# Side-chain changes in a nanobody directed at an actinomycete ribonuclease

The site on this ribonuclease from Actinomycetes is a β-strand flanked by helices, where hydrophobic side chains lie among glutamines and acidic residues. A binder must cover the nonpolar surface while leaving the polar groups with hydrogen-bond partners. All structures and outcomes here are computed, and none is measured in a laboratory.

Target sequence: MSRAANATLLPELRLAAQTGSRLIAGIDEVGRGALAGPVTVGVVVFDLRQLPQEVQSSGAGVWAPLDGVRDSKLLSAAARQQWQPSICDHAEAYSVQHSSPETIDAVGLTAALGAAGRAGLAAVHEQLGRPVDHVILDGVHDWLNAAVPVLTMPKADTQALSVACASVLAKVQRDGLMTQLAAEHPEFCWESNKGYGSAVHREAIRASGPTEHHRRSWSLGLEPLPGL

Starting nanobody: QLQLVESGGGLVQAGGSLRLSCTASGFYTAIGWFRQGPGKEREFVASIEVGVPKPYYADSVKGRFTISRDNAKNTLYLQMNSLKSEDTAVYYCATMLSFTPGLGSASGYDYWGKGTRVTVSS

Numbering is sequential along each chain and follows no antibody scheme. Residues belong to the binder unless marked as the target's. Each trial is compared with the parent sequence, the best design up to that point.

## Trial 1: valine 52 to threonine

Val52 has no persistent contact with the target. The Thr52 form is predicted to grip the target more tightly and becomes the parent sequence. Thr52 grazes target Gln84, and its hydroxyl may suit this polar neighbour better than a methyl group does.

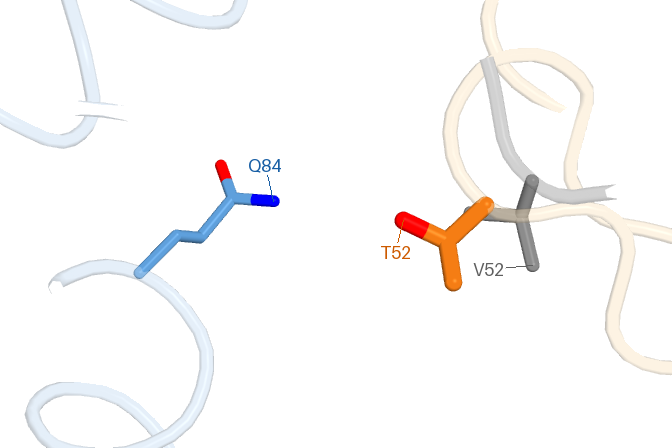
Valine 52 to threonine, with the old side chain in gray, the new one in orange and target Gln84 in blue. Dashes in these pictures mark polar contacts in a single prediction; the description keeps to bonds found in a majority of the models.

## Trial 2: phenylalanine 99 to serine

Phe99 rests against target Gln84, Cys88, Tyr94, Val96 and Gln173, and shares a backbone hydrogen bond with that valine. Carrying Ser99, the binder is expected to attach far less firmly. No reliable binding arrangement emerges, probably because serine cannot replace the ring's broad packing.

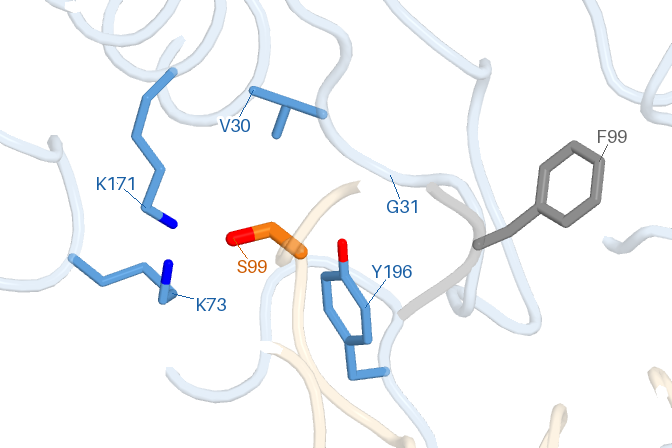
Phenylalanine 99 to serine, with the parent overlaid on the new pose beside target Val30, Lys73, Lys171 and Tyr196.

## Trial 3: threonine 29 to valine

Thr29 lightly contacts target Gln173. The Val29 complex is predicted to bind less tightly than that of the parent sequence. Its geometry is uncertain, but the two side chains are similar in size, which points to a role for the hydroxyl.

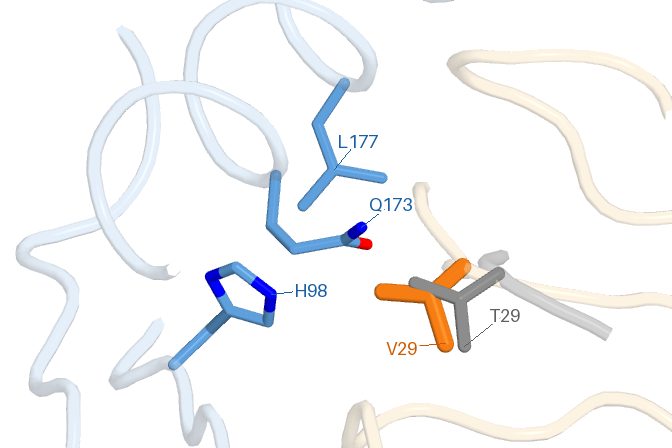
Threonine 29 to valine, with target His98, Gln173 and Leu177.

## Trial 4: proline 101 to isoleucine

Pro101 lies against target Tyr94 and Gln127. Isoleucine is predicted to render the binder far less potent at binding. The variant cannot be placed with confidence; a hydrophobic side chain apparently does not substitute for proline's compact, backbone-restraining ring.

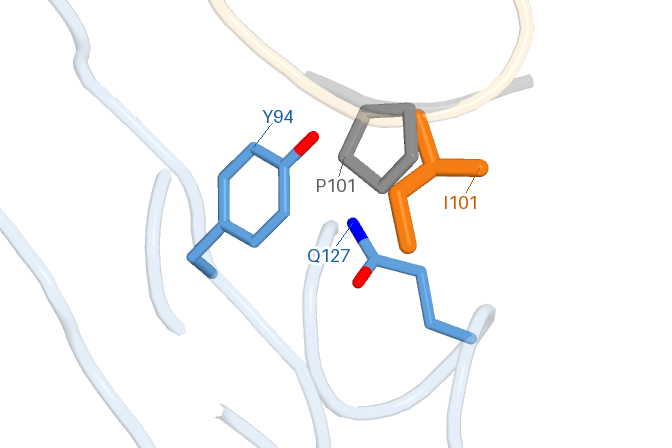
Proline 101 to isoleucine, with target Tyr94 and Gln127.

## Trial 5: phenylalanine 99 to tryptophan

Phe99 sits between the target's strand and its helical residues Gln84, Cys88 and Gln173. What tryptophan does to predicted binding is weaken it. The new contacts are unresolved, but the larger ring may fit this space poorly.

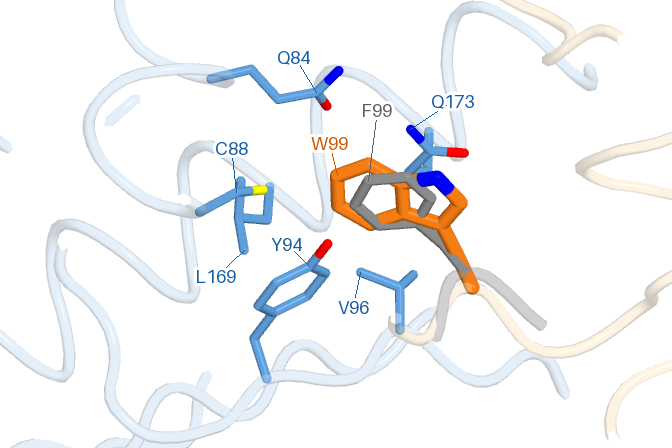
Phenylalanine 99 to tryptophan, with target Gln84, Cys88, Tyr94, Val96 and Gln173.

## Trial 6: glycine 26 to serine, serine 98 to aspartate, serine 107 to aspartate

Gly26 brushes target Gln180 and Glu184, Ser98 brushes target Val96 and Gln97, and Ser107 has no stable partner. This form is predicted to grip far less tightly. It has no dependable pose. Added negative charge may be unwelcome at a site bearing acidic residues, although no single change can be blamed.

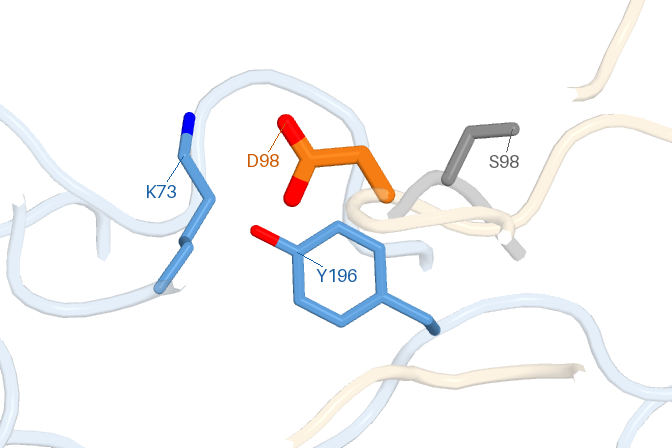
Serine 98 to aspartate, with the parent overlaid on the new pose beside target Lys73 and Tyr196.

## Trial 7: proline 101 to tyrosine

Pro101 meets target Tyr94 and Gln127. Carrying Tyr101, the binder is expected to attach far less firmly. Its placement is uncertain, and an aromatic ring seems no better than isoleucine at reproducing proline's shape.

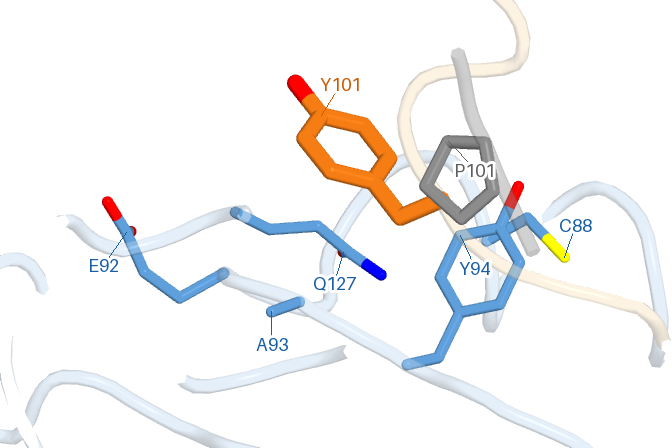
Proline 101 to tyrosine, with target Cys88, Glu92, Ala93, Tyr94 and Gln127.

## Trial 8: phenylalanine 99 to leucine

Phe99 fills the space around target Cys88, Tyr94 and Val96. The Leu99 complex is computed to bind far less tightly. No clear pose results. Together with serine and tryptophan, leucine suggests that this space favors a flat ring of phenylalanine's size.

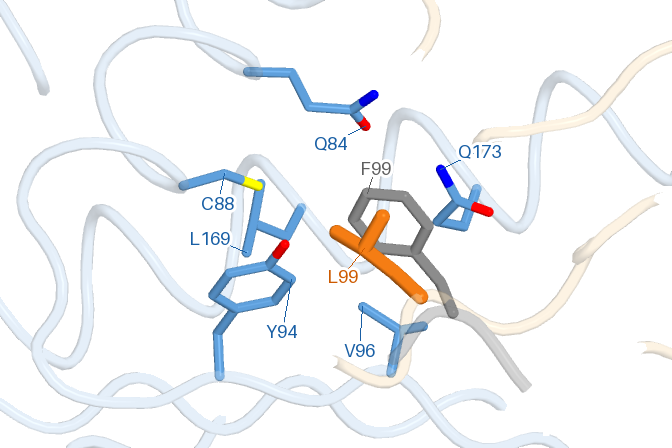
Phenylalanine 99 to leucine, with target Gln84, Cys88, Tyr94, Val96 and Gln173.

## Trial 9: glycine 51 to alanine

Gly51 makes no lasting target contact. Alanine is predicted to render the binder far more potent at binding, and it joins Thr52 in the parent sequence. Ala51 packs against target Gln173, while Val50 settles on target Gln180, and Thr52 meets target Gln81 and hydrogen-bonds to target Gln84. The methyl group probably both fills a small gap and steadies the loop.

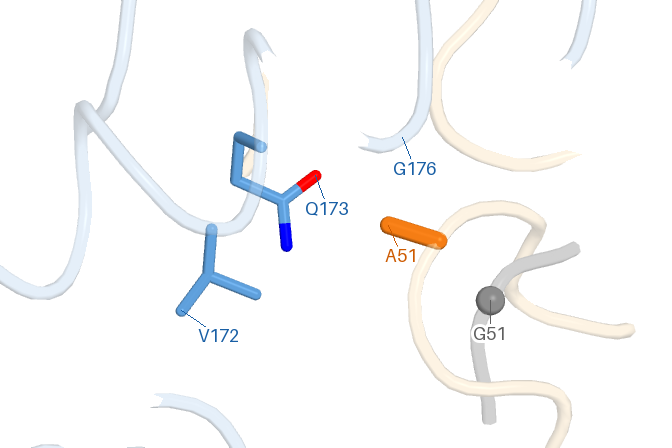
Glycine 51 to alanine, with target Val172, Gln173 and Gly176.

## Trial 10: proline 101 to asparagine

In the new parent sequence, Pro101 still contacts target Tyr94 and Gln127. Asparagine greatly weakens predicted binding. Asn101 retains only the tyrosine contact, and the binder shifts: Phe27 gains target Gln180 and Leu97 gains target His98, but residues 50 to 52 lose their packing. Losses with aliphatic, aromatic and polar replacements suggest that proline's geometry is what matters.

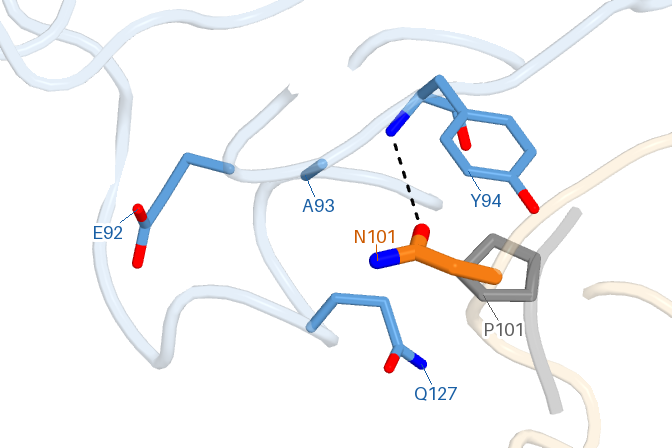
Proline 101 to asparagine, with target Glu92, Ala93, Tyr94 and Gln127.

## Trial 11: glutamate 49 to aspartate

Glu49 only grazes target Gln84. The Asp49 form is predicted to grip far less tightly. The shorter side chain keeps its charge and lightly touches target Gln84 and Gln173, so the contacts do not explain the loss.

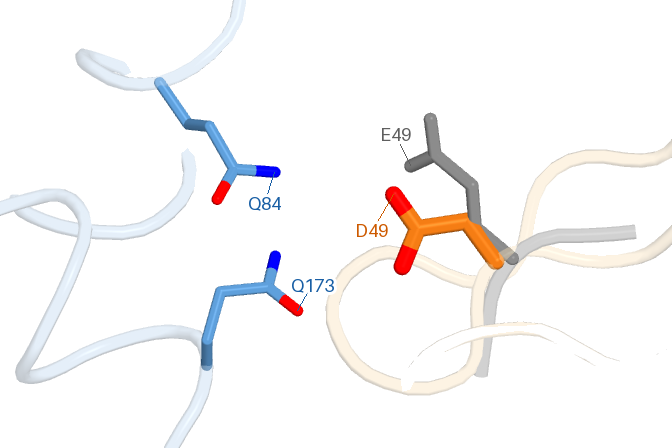
Glutamate 49 to aspartate, with target Gln84 and Gln173.

## Trial 12: serine 98 to phenylalanine, phenylalanine 99 to histidine, proline 101 to phenylalanine

Ser98 skims target Val96 and Gln97, while Phe99 and Pro101 both press on target Tyr94 and nearby residues. Carrying all three changes, the binder is expected to attach far less firmly. No reliable pose is found. The effects cannot be separated, though two changes fall at positions already seen to be sensitive.

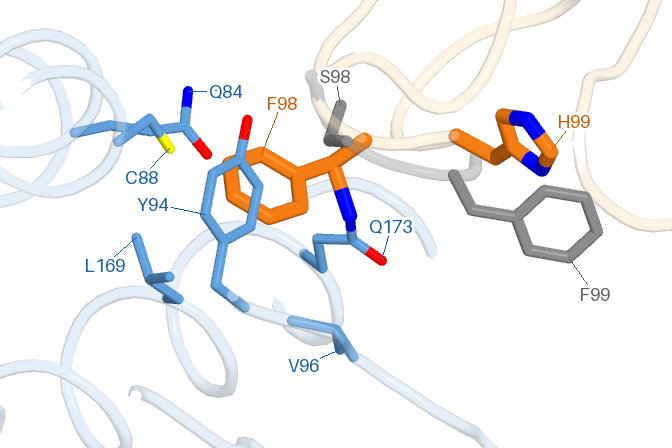
Phenylalanine 99 to histidine and serine 98 to phenylalanine, with the parent overlaid on the new pose beside target Cys88, Tyr94 and Val96.

## Trial 13: threonine 29 to valine, with Ala51 present

Thr29 now makes glancing contact with target His98, Gln173 and Leu177. The Val29 complex is predicted to bind far less tightly. Valine still brushes target His98 and Gln173, a difference too small to explain the result readily. The repeated loss again suggests that the hydroxyl matters.

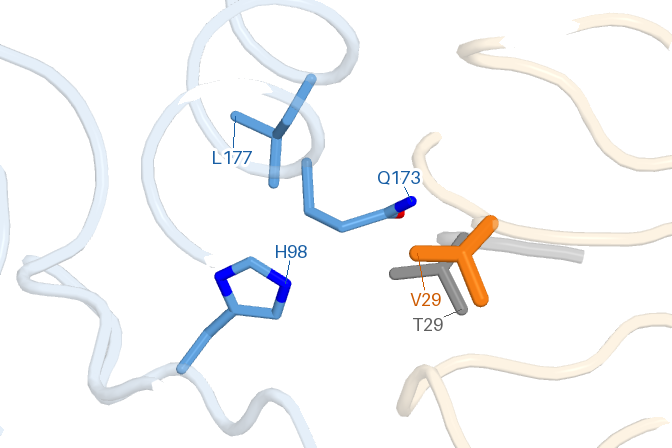
Threonine 29 to valine, with target His98, Gln173 and Leu177.

## Trial 14: valine 50 to tyrosine, serine 98 to isoleucine, threonine 100 to leucine

Val50 rests on target Gln180, Ser98 skims target Val96 and Gln97, and Thr100 lies against target Ser95. Together, the changes are predicted to render the binder far less potent at binding. The pose is undetermined. Bulkier side chains may crowd the interface, but their individual effects are unknown.

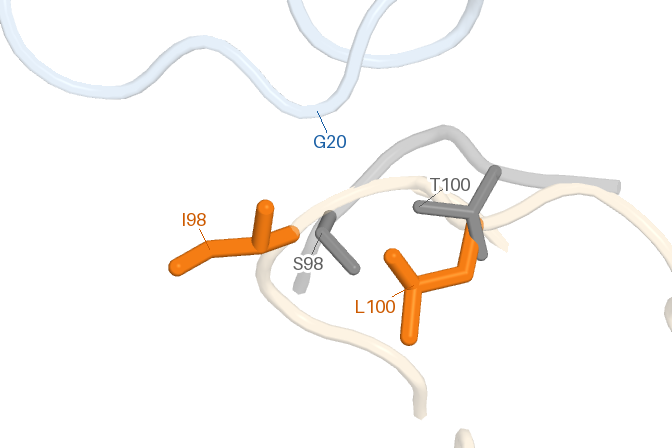
Serine 98 to isoleucine and threonine 100 to leucine, with the parent overlaid on the new pose beside target Gly20.

## Trial 15: alanine 30 to isoleucine, proline 53 to glycine, glycine 102 to arginine

None of the three original residues contacts the target consistently. What the changes do to predicted binding is strengthen it, and all three enter the parent sequence. Arg102 hydrogen-bonds to the backbone of target Ala91 and Glu92 and lies against target Tyr94, while Ile30 and Gly53 find no stable partner.

The binder also shifts. Lys54 forms a salt bridge with target Asp89, Phe27 reaches target Gln180 and Leu97 reaches target His98, as residues 50 to 52 lose their packing. Arginine's long reach and hydrogen-bond donors plausibly suit the end of the strand, but no variant isolates its contribution.

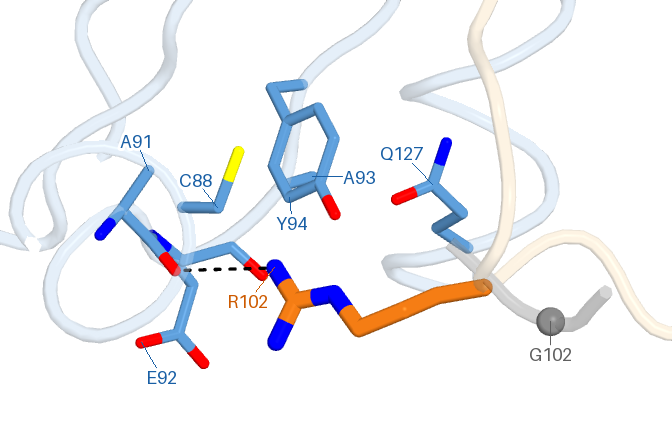
Glycine 102 to arginine, with target Ala91, Glu92, Ala93 and Tyr94.

## Trial 16: lysine 54 to threonine

Lys54 pairs with target Asp89. The Thr54 form is predicted to grip about as tightly, so the parent sequence keeps lysine. The salt bridge disappears and the binder moves, gaining hydrogen bonds from the Tyr28 backbone to target Gln180 and from Glu49 to target Gln84, while Phe27, Ser98 and Thr100 lose contacts. Either the bridge contributes little or the rearrangement compensates.

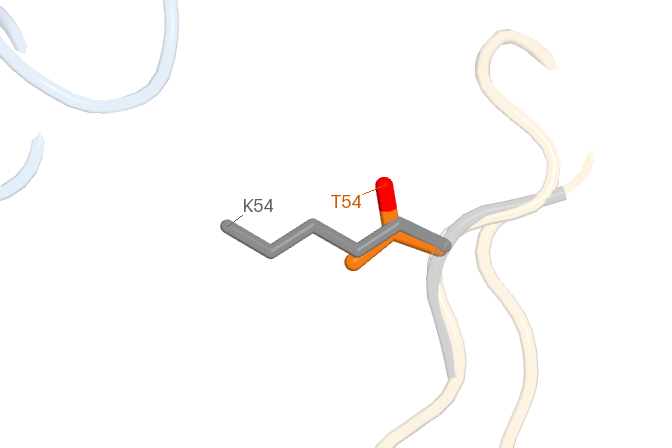
Lysine 54 to threonine, with the parent overlaid on the new pose and no target residue near enough to draw.

## Final design and site preferences

The best design comes from trial 15 and is predicted to bind far more tightly than the starting nanobody. It carries Ile30, Ala51, Thr52, Gly53 and Arg102.

Final sequence: QLQLVESGGGLVQAGGSLRLSCTASGFYTIIGWFRQGPGKEREFVASIEVATGKPYYADSVKGRFTISRDNAKNTLYLQMNSLKSEDTAVYYCATMLSFTPRLGSASGYDYWGKGTRVTVSS

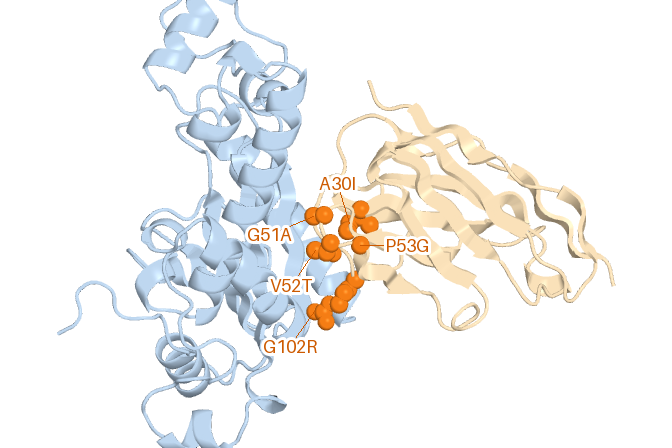
The final complex, with the target in pale blue, the binder in pale orange and side chains that differ from the start as orange spheres.

The predictions favor a binder that lays residues 97 to 102 along the target's strand. The core is Phe99, with its ring packed between strand and helices and its backbone bonded to target Val96, together with Pro101 against target Tyr94. Thr100 hydrogen-bonds to target Ser95, and Arg102, favored in combination with Ile30 and Gly53, engages the target backbone. At the margins, Phe27 covers target Gln180, Leu181 and Glu184, while Leu103, Ser105 and Ser107 meet target Glu126.

Near the target's glutamines, the predictions prefer Ala51 to glycine, Thr29 and Thr52 to valine, and Glu49 to aspartate, so even lightly contacting positions deserve care. The Lys54 salt bridge appears optional. The predictions disfavor every tested replacement of Phe99 or Pro101, as well as the combinations that place an acidic or bulky residue at position 98.